Biochemist: An arginine on a strand of bacterial acylphosphatase faces a cluster of aspartates on our nanobody binder.

The target sequence is: MKQSSRERLVADVHGRVQGVGFRVYVHDVAQALGISGSVKNCRDGSVRVEAEGPRDLLDRLLLALRAGPPAARVERVTEAWSEARGVERFTILPM

The starting binder is: EVQLVESGGGVVQPGRSLRLSCAASGFEESSHYFHWVRQAPGKGLEWIGNIYDDGDENYNPSLKSLVTISRDDSTNTLYLQMNSLRAEDTAIYYCARIHIMFTLRRHRTFYWGKGTLVTVSS

Folding the sequences together gives this model.
């Protein structure tokens, strides 16, 4: 009974965030943290991140989203929290 | 060696102002963006804001009127100015840098300082 409780984060990232390597950046951060979920570009110019894992690691992911890759300018990150659904990999999704 | 060293913390009375510093060294790239984050006792991490190398600033909306982030590129130092401090601002304050090289994965995802404690108490 040692495994941390897993949560789900749905975050939308706004700013100059598409066409700047954001999805690969998020994938790399998620792999380094051991977080599952997905990232995709949205038609409104935002990037949607859905992530599952221990809350402390999701908090670190959220800080990475606010940072973004070097070419990005992150203006706003929204967040919604819920229970994990059991997703096992982190995937870059098509639009 | 990569280092982030925060300083300027201490015990201050409510309503006072305080400026924290973060000295950064050992980074191979000159274009970095840094964040201030804090952690109050028994709470999670709270993002305060960042500043880009061109001077663009972004803040947590709940803190925007109370804080100002600035940088001095000649000394590679970040500052956090906090005004009208309240007891709930008691926390360990960290500066953090997040950088991933797209073509090479040589950097860690996060660089954190050891933090500087700010205690707001009468």
């Amino acid at each position: 009974m040692k495994q941390s409780s897993r949560e789900r984060l749905v975050a939308d990232v706004h700013g100059r965030v598409q066409g700047v390597g954001f999805r690969v950046y998020v994938h790399d951060v998620a792999q380094a943290l051991g977080i599952s979920g997905s990232v995709k570009n949205c038609r409104d110019g935002s990037v949607r991140v859905e992530a599952e894992g221990p809350r402390d690691l999701l908090d670190r992911l959220l800080l990475a989203l606010r940072a973004g890759p070097p070419a990005a300018r992150v203006e706003r990150v929204t967040e919604a929290w819920s229970e994990a659904r059991g997703v096992e990999r982190f995937t870059i999704l098509p639009m | 060696e990569v280092q982030l060293v925060e300083s300027g913390g201490g015990v201050v009375q409510p309503g006072r102002s305080l400026r924290l510093s973060c000295a950064a060294s050992g980074f191979e790239e000159s274009s970095h963006y840094f964040h201030w984050v804090r952690q109050a006792p028994g709470k999670g991490l709270e993002w305060i804001g960042n500043i880009y190398d061109d001077g663009d600033e972004n803040y947590n909306p709940s803190l925007k009127s109370l804080v100002t982030i600035s940088r001095d590129d000649s000394t590679n130092t970040l500052y956090l100015q906090m005004n009208s401090l309240r007891a709930e601002d008691t926390a360990i304050y960290y500066c953090a840098r997040i950088h991933i090289m797209f073509t090479l994965r040589r950097h860690r995802t996060f660089y954190w300082g050891k933090g500087t404690l700010v205690t707001v108490s009468s």

Numbering runs sequentially along each chain, without an antibody scheme. How do the two meet?

Structural biologist: That arginine is R73, addressed by the binder's CDR2. Nearby, framework residues V37, W47 and W112 cover L63 on a target helix. The structures and binding changes here all come from computational prediction, with nothing measured.

Biochemist: Does Y52D/D54Y strengthen the binder's hold? In CDR2, Y52 lies against target R73 and hydrogen-bonds to the V74 backbone, while binder D54 forms a salt bridge with R73.

Structural biologist: No, predicted binding gets weaker, so the starting design remains the baseline, our best so far. The mutant has no reliable pose, but the ring and the charge may not be interchangeable around R73.

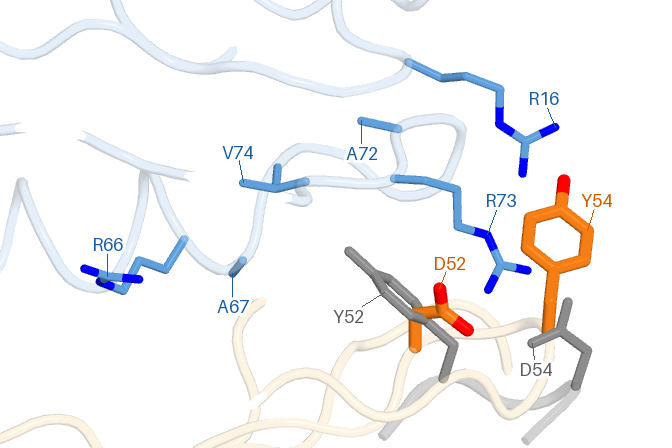
Y52D/D54Y laid onto the earlier pose, with old side chains gray, new ones orange, and target residues including R73 and V74 blue. These views use one predicted model apiece and draw its polar contacts as dashes; only those that persist from model to model count as bonds in the text.

Biochemist: True or false: H35L/Y52N changes binding very little. H35 in CDR1 touches target A67, and binder Y52 holds R73 and V74.

Structural biologist: False; modelled binding deteriorates. The placement is uncertain, though asparagine probably lacks tyrosine's reach and flat surface. The leucine's share is unknown.

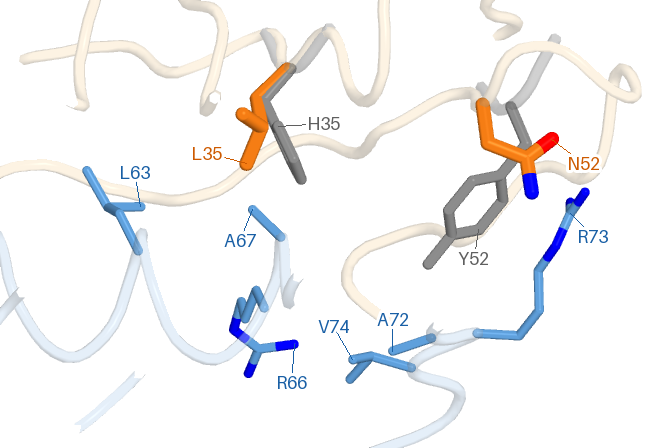
H35L/Y52N overlaid on the earlier pose, near target A67, R73 and V74.

Biochemist: Is Y33N/I98T/I100N a better binder than the baseline? Y33 in CDR1 rests on target P70. In CDR3, I98 meets target L63, A64 and A67, and I100 meets target Y25 and V29.

Structural biologist: Yes, it is predicted to be far better and becomes the baseline. N33 hydrogen-bonds to the target's A67 backbone, T98 touches A67, and N100 has no lasting contact. The binder shifts, bringing its L45, M101 and L104 onto target L63, P70 and Y25, respectively. Smaller or more polar side chains may let it settle differently, though the credit belongs to the set.

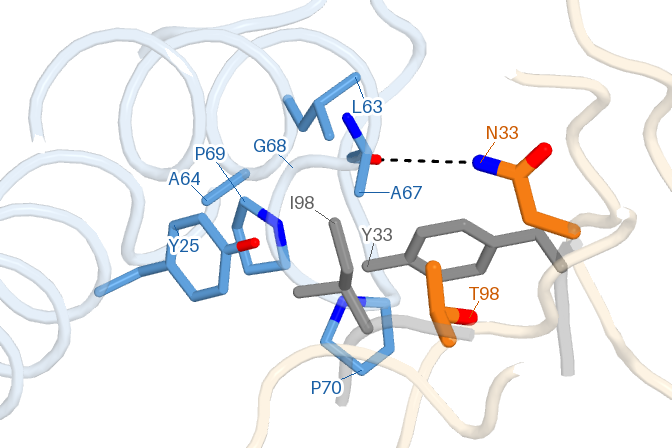
Y33N and I98T with target L63, A64, A67 and P70.

Biochemist: How does Y52I/N58V/L104I look for binding? Besides Y52's hold on R73 and V74, N58 in CDR2 hydrogen-bonds to the target's V74 backbone and touches E75, while L104 in CDR3 meets target Y25.

Structural biologist: Poor; predicted binding deteriorates sharply, with no dependable pose. Isoleucine and valine side chains cannot hydrogen-bond, which may loosen CDR2 from the target strand.

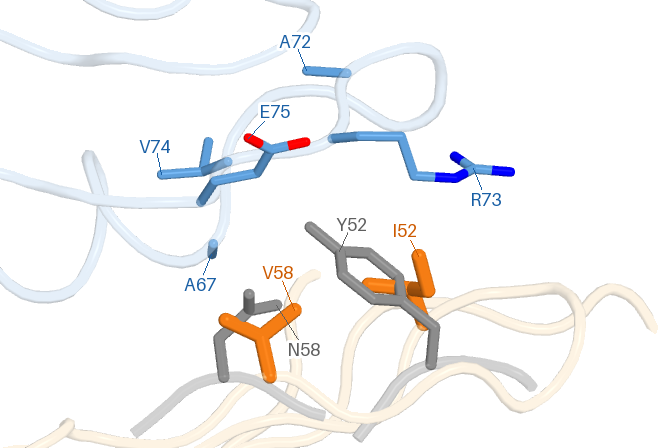
Y52I and N58V beside target R73, V74 and E75.

Biochemist: Say we engineer Y52M/D54Q into the binder, replacing a ring and a charge that both engage target R73. Gain, loss, or no real change?

Structural biologist: A large predicted loss, and the new contacts are unclear. Methionine is hydrophobic but has no ring or hydroxyl, and glutamine is polar but neutral, so both may be poor partners for the arginine.

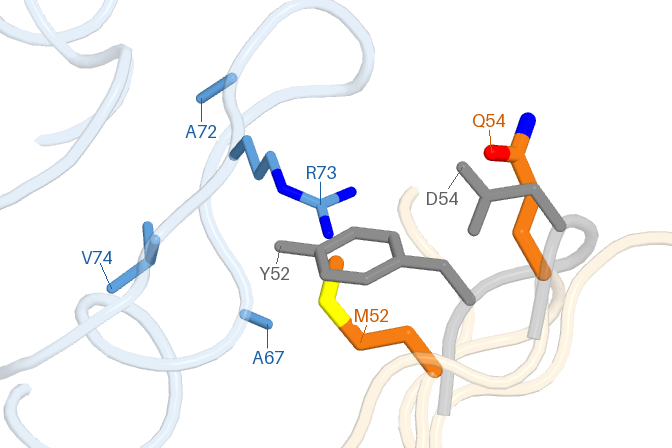
Y52M/D54Q near target A72, R73 and V74.

Biochemist: Does Y52K/D56G/T98V strengthen binding? Y52 and its CDR2 neighbour D56 engage target R73, the latter by a salt bridge, and binder T98 touches A67.

Structural biologist: No, binding is expected to get much weaker. No clear pose emerges, but adding a positive charge while removing a negative one plausibly makes CDR2 less welcoming to arginine.

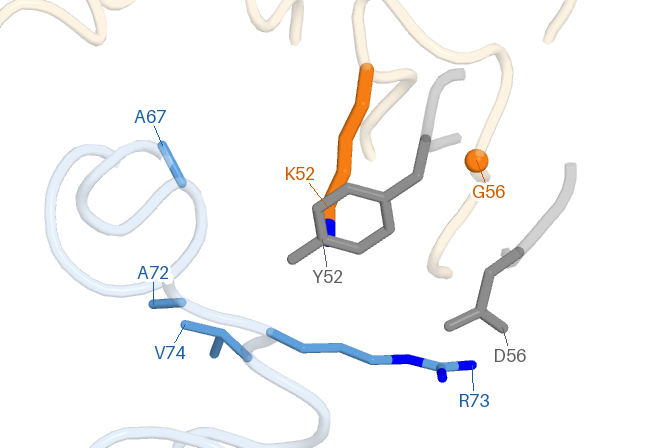
Y52K and D56G with target R73 and V74.

Biochemist: True or false: D56Y/N58K/M101V makes little difference. D56 pairs with target R73, N58 meets target V74 and E75, and M101 in CDR3 rests on target P70.

Structural biologist: False; computed binding deteriorates greatly. In a shifted pose, Y56 lies against R73, K58 against V74 and E75, and V101 against target Y25. The salt bridge from 56 is gone, as are the hydrogen bonds from 52 and 58 to V74; Y52 bonds to the target's A67 backbone instead. Touching the strand seems a poor substitute for those polar links.

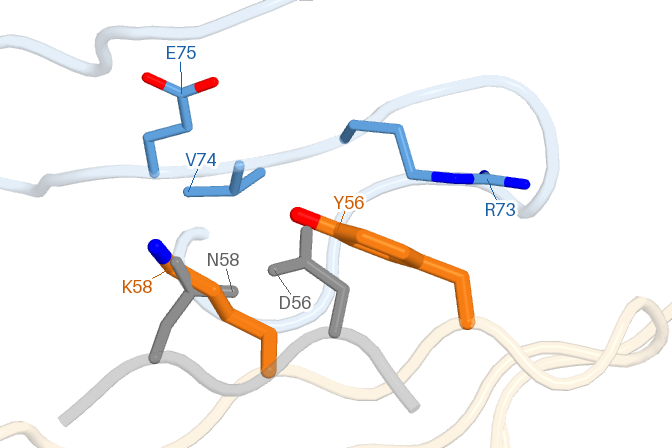
D56Y and N58K along target R73, V74 and E75.

Biochemist: Is the F102P/H107A version a better binder? Both sit in CDR3, where F102 has no consistent partner and H107 touches target A32.

Structural biologist: Yes, it is the better binder in the predictions, and the new baseline. P102 takes over target P70 from binder M101, while A107 makes no steady contact. Binder L104 gains target D28, and binder T109 gains Y25. Proline's rigidity and alanine's small size may help the loop fit against that helix.

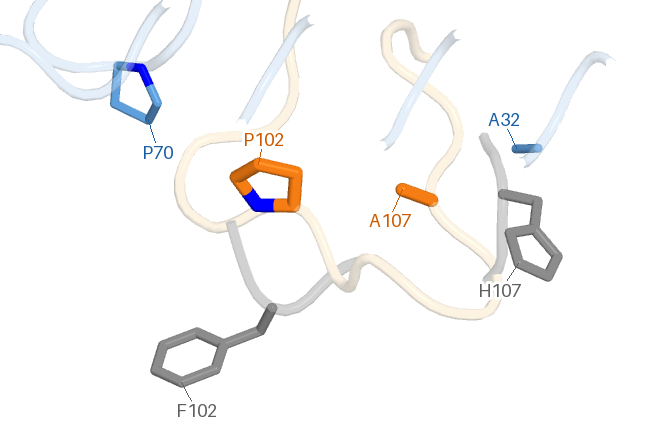
F102P/H107A with target A32 and P70.

Biochemist: How does Y52K/T109L look? Y52 still holds target R73 and V74, and T109 in CDR3 has that contact with Y25.

Structural biologist: Poor; modelled binding declines. The binder moves, with K52 hydrogen-bonding to the backbone of target A67 and A72, and L109 meeting target A32. Framework L45 and W47 leave L63, so the new bonds may not repay the lost packing.

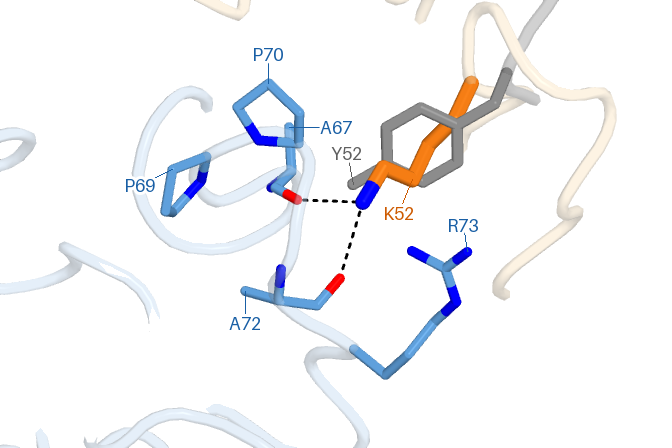
Y52K near target A67, A72 and R73, with the old binder laid onto the new pose.

Biochemist: Say we introduce H35Y/Y52K/N100L. H35 now lies against target R66, Y52 against R73, and N100 only grazes target P70. Gain, loss, or no real change?

Structural biologist: A heavy loss is predicted, without a trustworthy pose. Lysine may repel R73, and a larger ring at 35 could crowd the target helix.

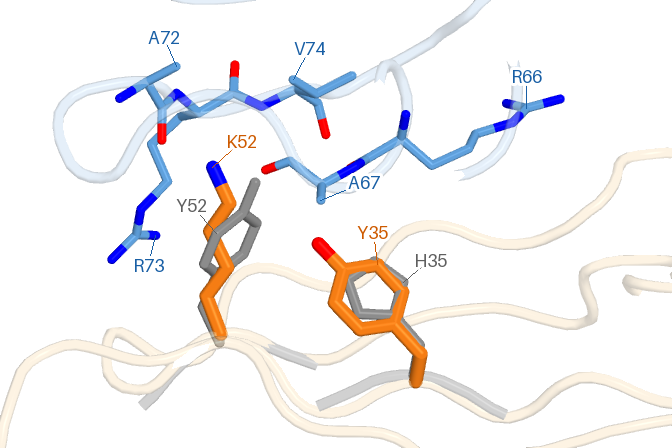
H35Y and Y52K overlaid on the earlier pose, near target R66, A67 and R73.

Biochemist: Does H35E/D54E tighten the hold? The old residues meet target R66 and R73, respectively.

Structural biologist: No, predicted binding gets much weaker, although acids facing arginines sound attractive. With the placement unresolved, contacts cannot explain it. Burying a charge at 35 may be costly, or the longer acid at 54 may spoil the salt bridge's geometry.

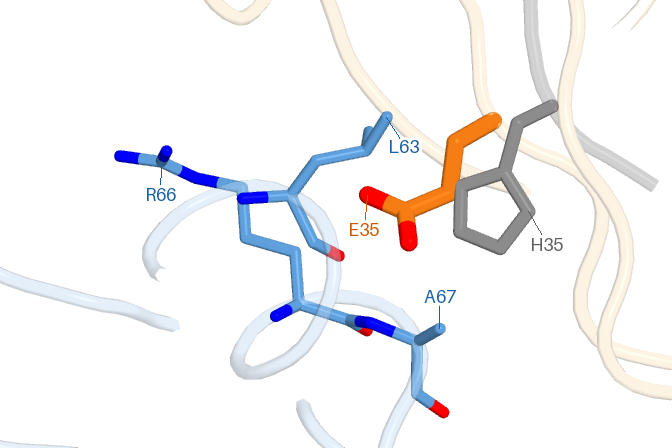
H35E beside target L63, R66 and A67.

Biochemist: True or false: Y52N/M101G changes binding very little. Y52 engages the target strand, while M101 no longer has a regular partner.

Structural biologist: False; computed binding falls steeply, and no pose is convincing. Losing the tyrosine is again a likely cause, though glycine could also make CDR3 too flexible.

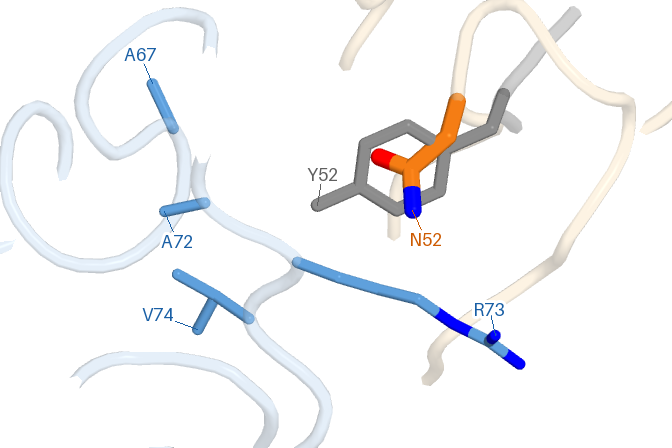
Y52N near target A72, R73 and V74.

Biochemist: Is N33R/D53F/D54A better than the baseline? N33 now just brushes target A67, while D53 and D54 in CDR2 both form salt bridges with R73.

Structural biologist: No, it is predicted to be a far poorer binder. Its contacts are uncertain, but removing both acids and adding an arginine probably undoes the charge match with R73.

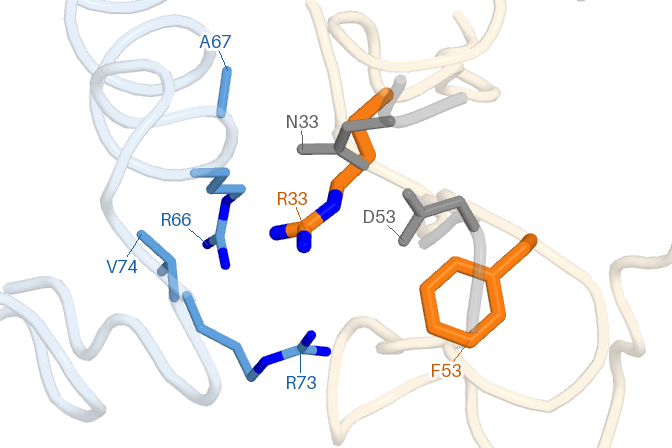
N33R and D53F with target R66, A67 and R73.

Biochemist: How does D54S/T109Y/F110L look? D54 pairs with target R73, T109 touches target Y25, and F110 in CDR3 covers target L63 and A67.

Structural biologist: Poor; expected binding drops a long way, and the binder cannot be placed reliably. Serine gives up a charge, while the altered bulk in CDR3 may fit the helices badly. Any of these could contribute.

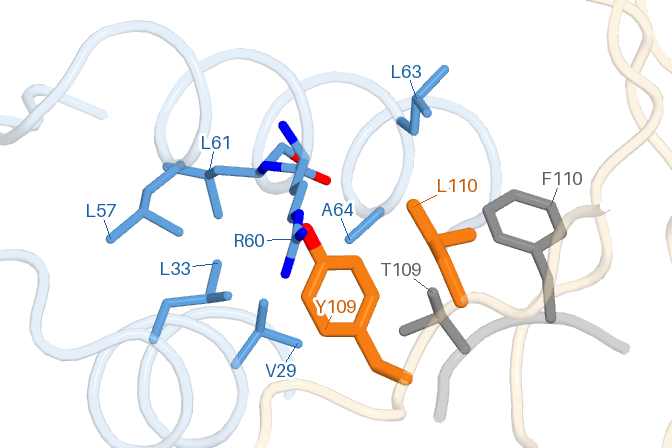
T109Y and F110L among target V29, L33, R60, L63 and A64.

Biochemist: Say we build Y52F/T98I/L104G. Y52 has its ring on target R73 and its bond to V74, T98 touches target A67, and L104 touches target D28. Gain, loss, or no real change?

Structural biologist: A large modelled loss. F52 keeps the R73 contact but loses the hydrogen bond, I98 still meets A67, and G104 loses touch with the target. Binder P102 also leaves P70 as N100 settles there. This suggests that tyrosine's hydroxyl matters, although removing the leucine could matter as much.

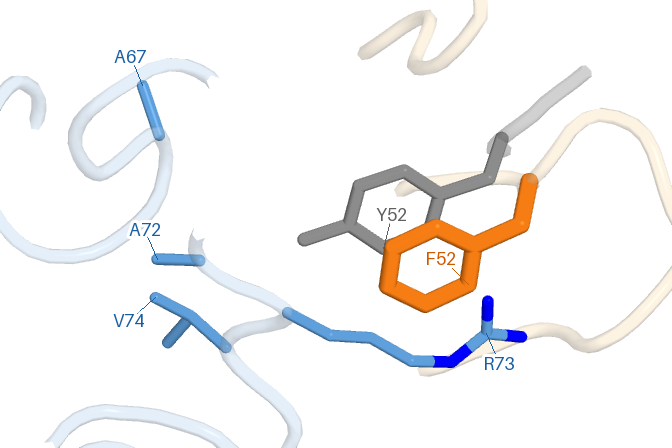
Y52F beside target R73 and V74.

Biochemist: Does H32D/Y52K/T98V strengthen binding? H32 in CDR1 has no persistent contact, Y52 holds the target strand, and T98 meets A67.

Structural biologist: No, it is predicted to weaken greatly, leaving no credible pose. The Y52K/T98V pair fares badly even with D56 retained, and an extra acid in CDR1 does not rescue it.

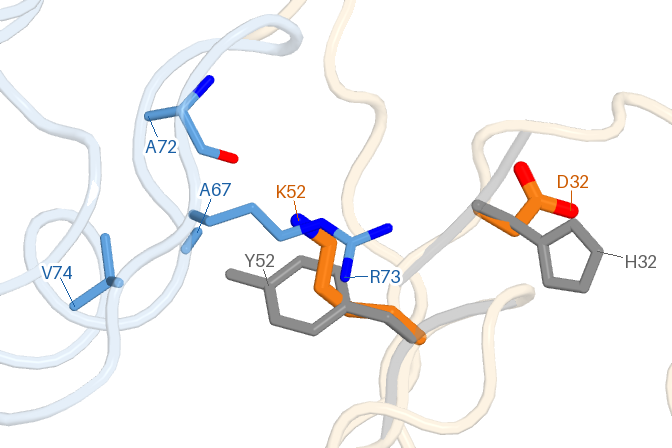
H32D and Y52K overlaid on the earlier pose, with target A72, R73 and V74.

Biochemist: True or false: E29I/M101Y/T103R changes binding very little. Neither E29 in CDR1 nor M101 and T103 in CDR3 touch the target consistently.

Structural biologist: False; predicted binding improves, and this mutant becomes the baseline. The new side chains make no steady contacts either. Binder H35 gains target A67, while D56 loses its salt bridge to R73. The contacts do not readily explain the gain; an effect on loop shape is possible.

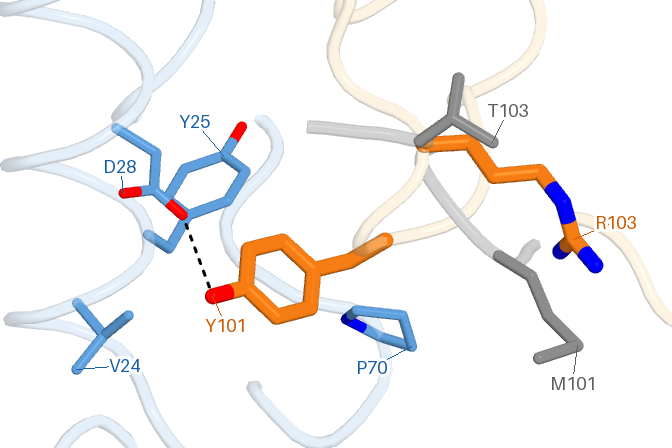
M101Y and T103R with target Y25, D28 and P70.

Biochemist: Is Y52K/A107D a better binder than that baseline? Y52 still holds R73 and V74, and A107 now rests against target L33.

Structural biologist: No, it is computed to be much poorer, with no settled placement. Beyond losing the tyrosine, it probably pays for putting a charge beside a leucine.

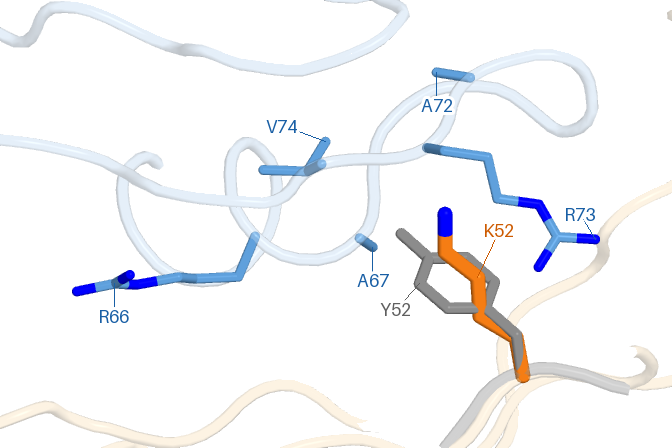
Y52K overlaid on the earlier pose, near target A67, R73 and V74.

Biochemist: How does T98F/A107I look? T98 only skims target A67, and A107 sits against L33.

Structural biologist: Poor; predicted binding deteriorates severely. F98 contacts A67, but I107 does not keep L33, and binder L45 and T109 lose target L63 and Y25. The extra bulk may prop the surfaces apart.

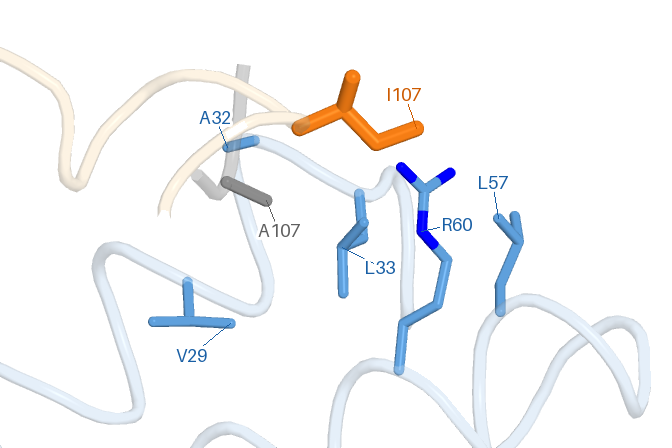
A107I near target V29, A32 and L33.

Biochemist: Which design comes out best overall?

Structural biologist: The one carrying E29I/Y33N/I98T/I100N/M101Y/F102P/T103R/H107A. It is predicted to bind far better than the start, with a confidently modelled interface.

Its sequence is: EVQLVESGGGVVQPGRSLRLSCAASGFEISSHNFHWVRQAPGKGLEWIGNIYDDGDENYNPSLKSLVTISRDDSTNTLYLQMNSLRAEDTAIYYCARTHNYPRLRRARTFYWGKGTLVTVSS

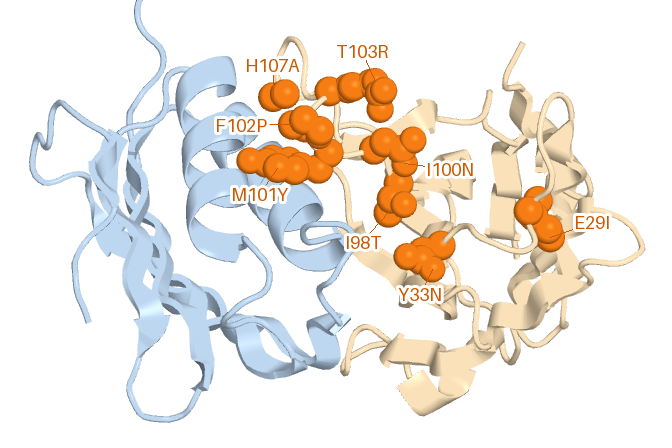
The whole final complex, with the target pale blue, the binder pale orange, and side chains that differ from the start as orange spheres.

Biochemist: So what does this target want from a binder?

Structural biologist: At the strand, the predictions favor tyrosine at binder position 52, lying against target R73 and hydrogen-bonding to the V74 backbone. Every mutant replacing it fares worse, although none changes it alone. They also favor aspartates at 53 and 54 to pair with R73, and asparagine at 58 beside target E75. The salt bridge from D56 appears dispensable.

On the helices, the favored surface is largely hydrophobic. Binder V37, L45, W47, F110 and W112 surround target L63, with binder H35 against R66 and A67. In CDR3, L104 meets target Y25 and D28, T109 meets Y25, and a small alanine at 107 fits target L33. Modest polar residues at 33, 98 and 100 are favored as a group, as is proline at 102 together with that alanine.

The predictions argue against adding positive charge or stripping acids near R73, giving up the hydrogen bond to V74, and enlarging 98 and 107 together. Mutants replacing H35 or L104 also fare poorly, always alongside other replacements, so those residues are best kept.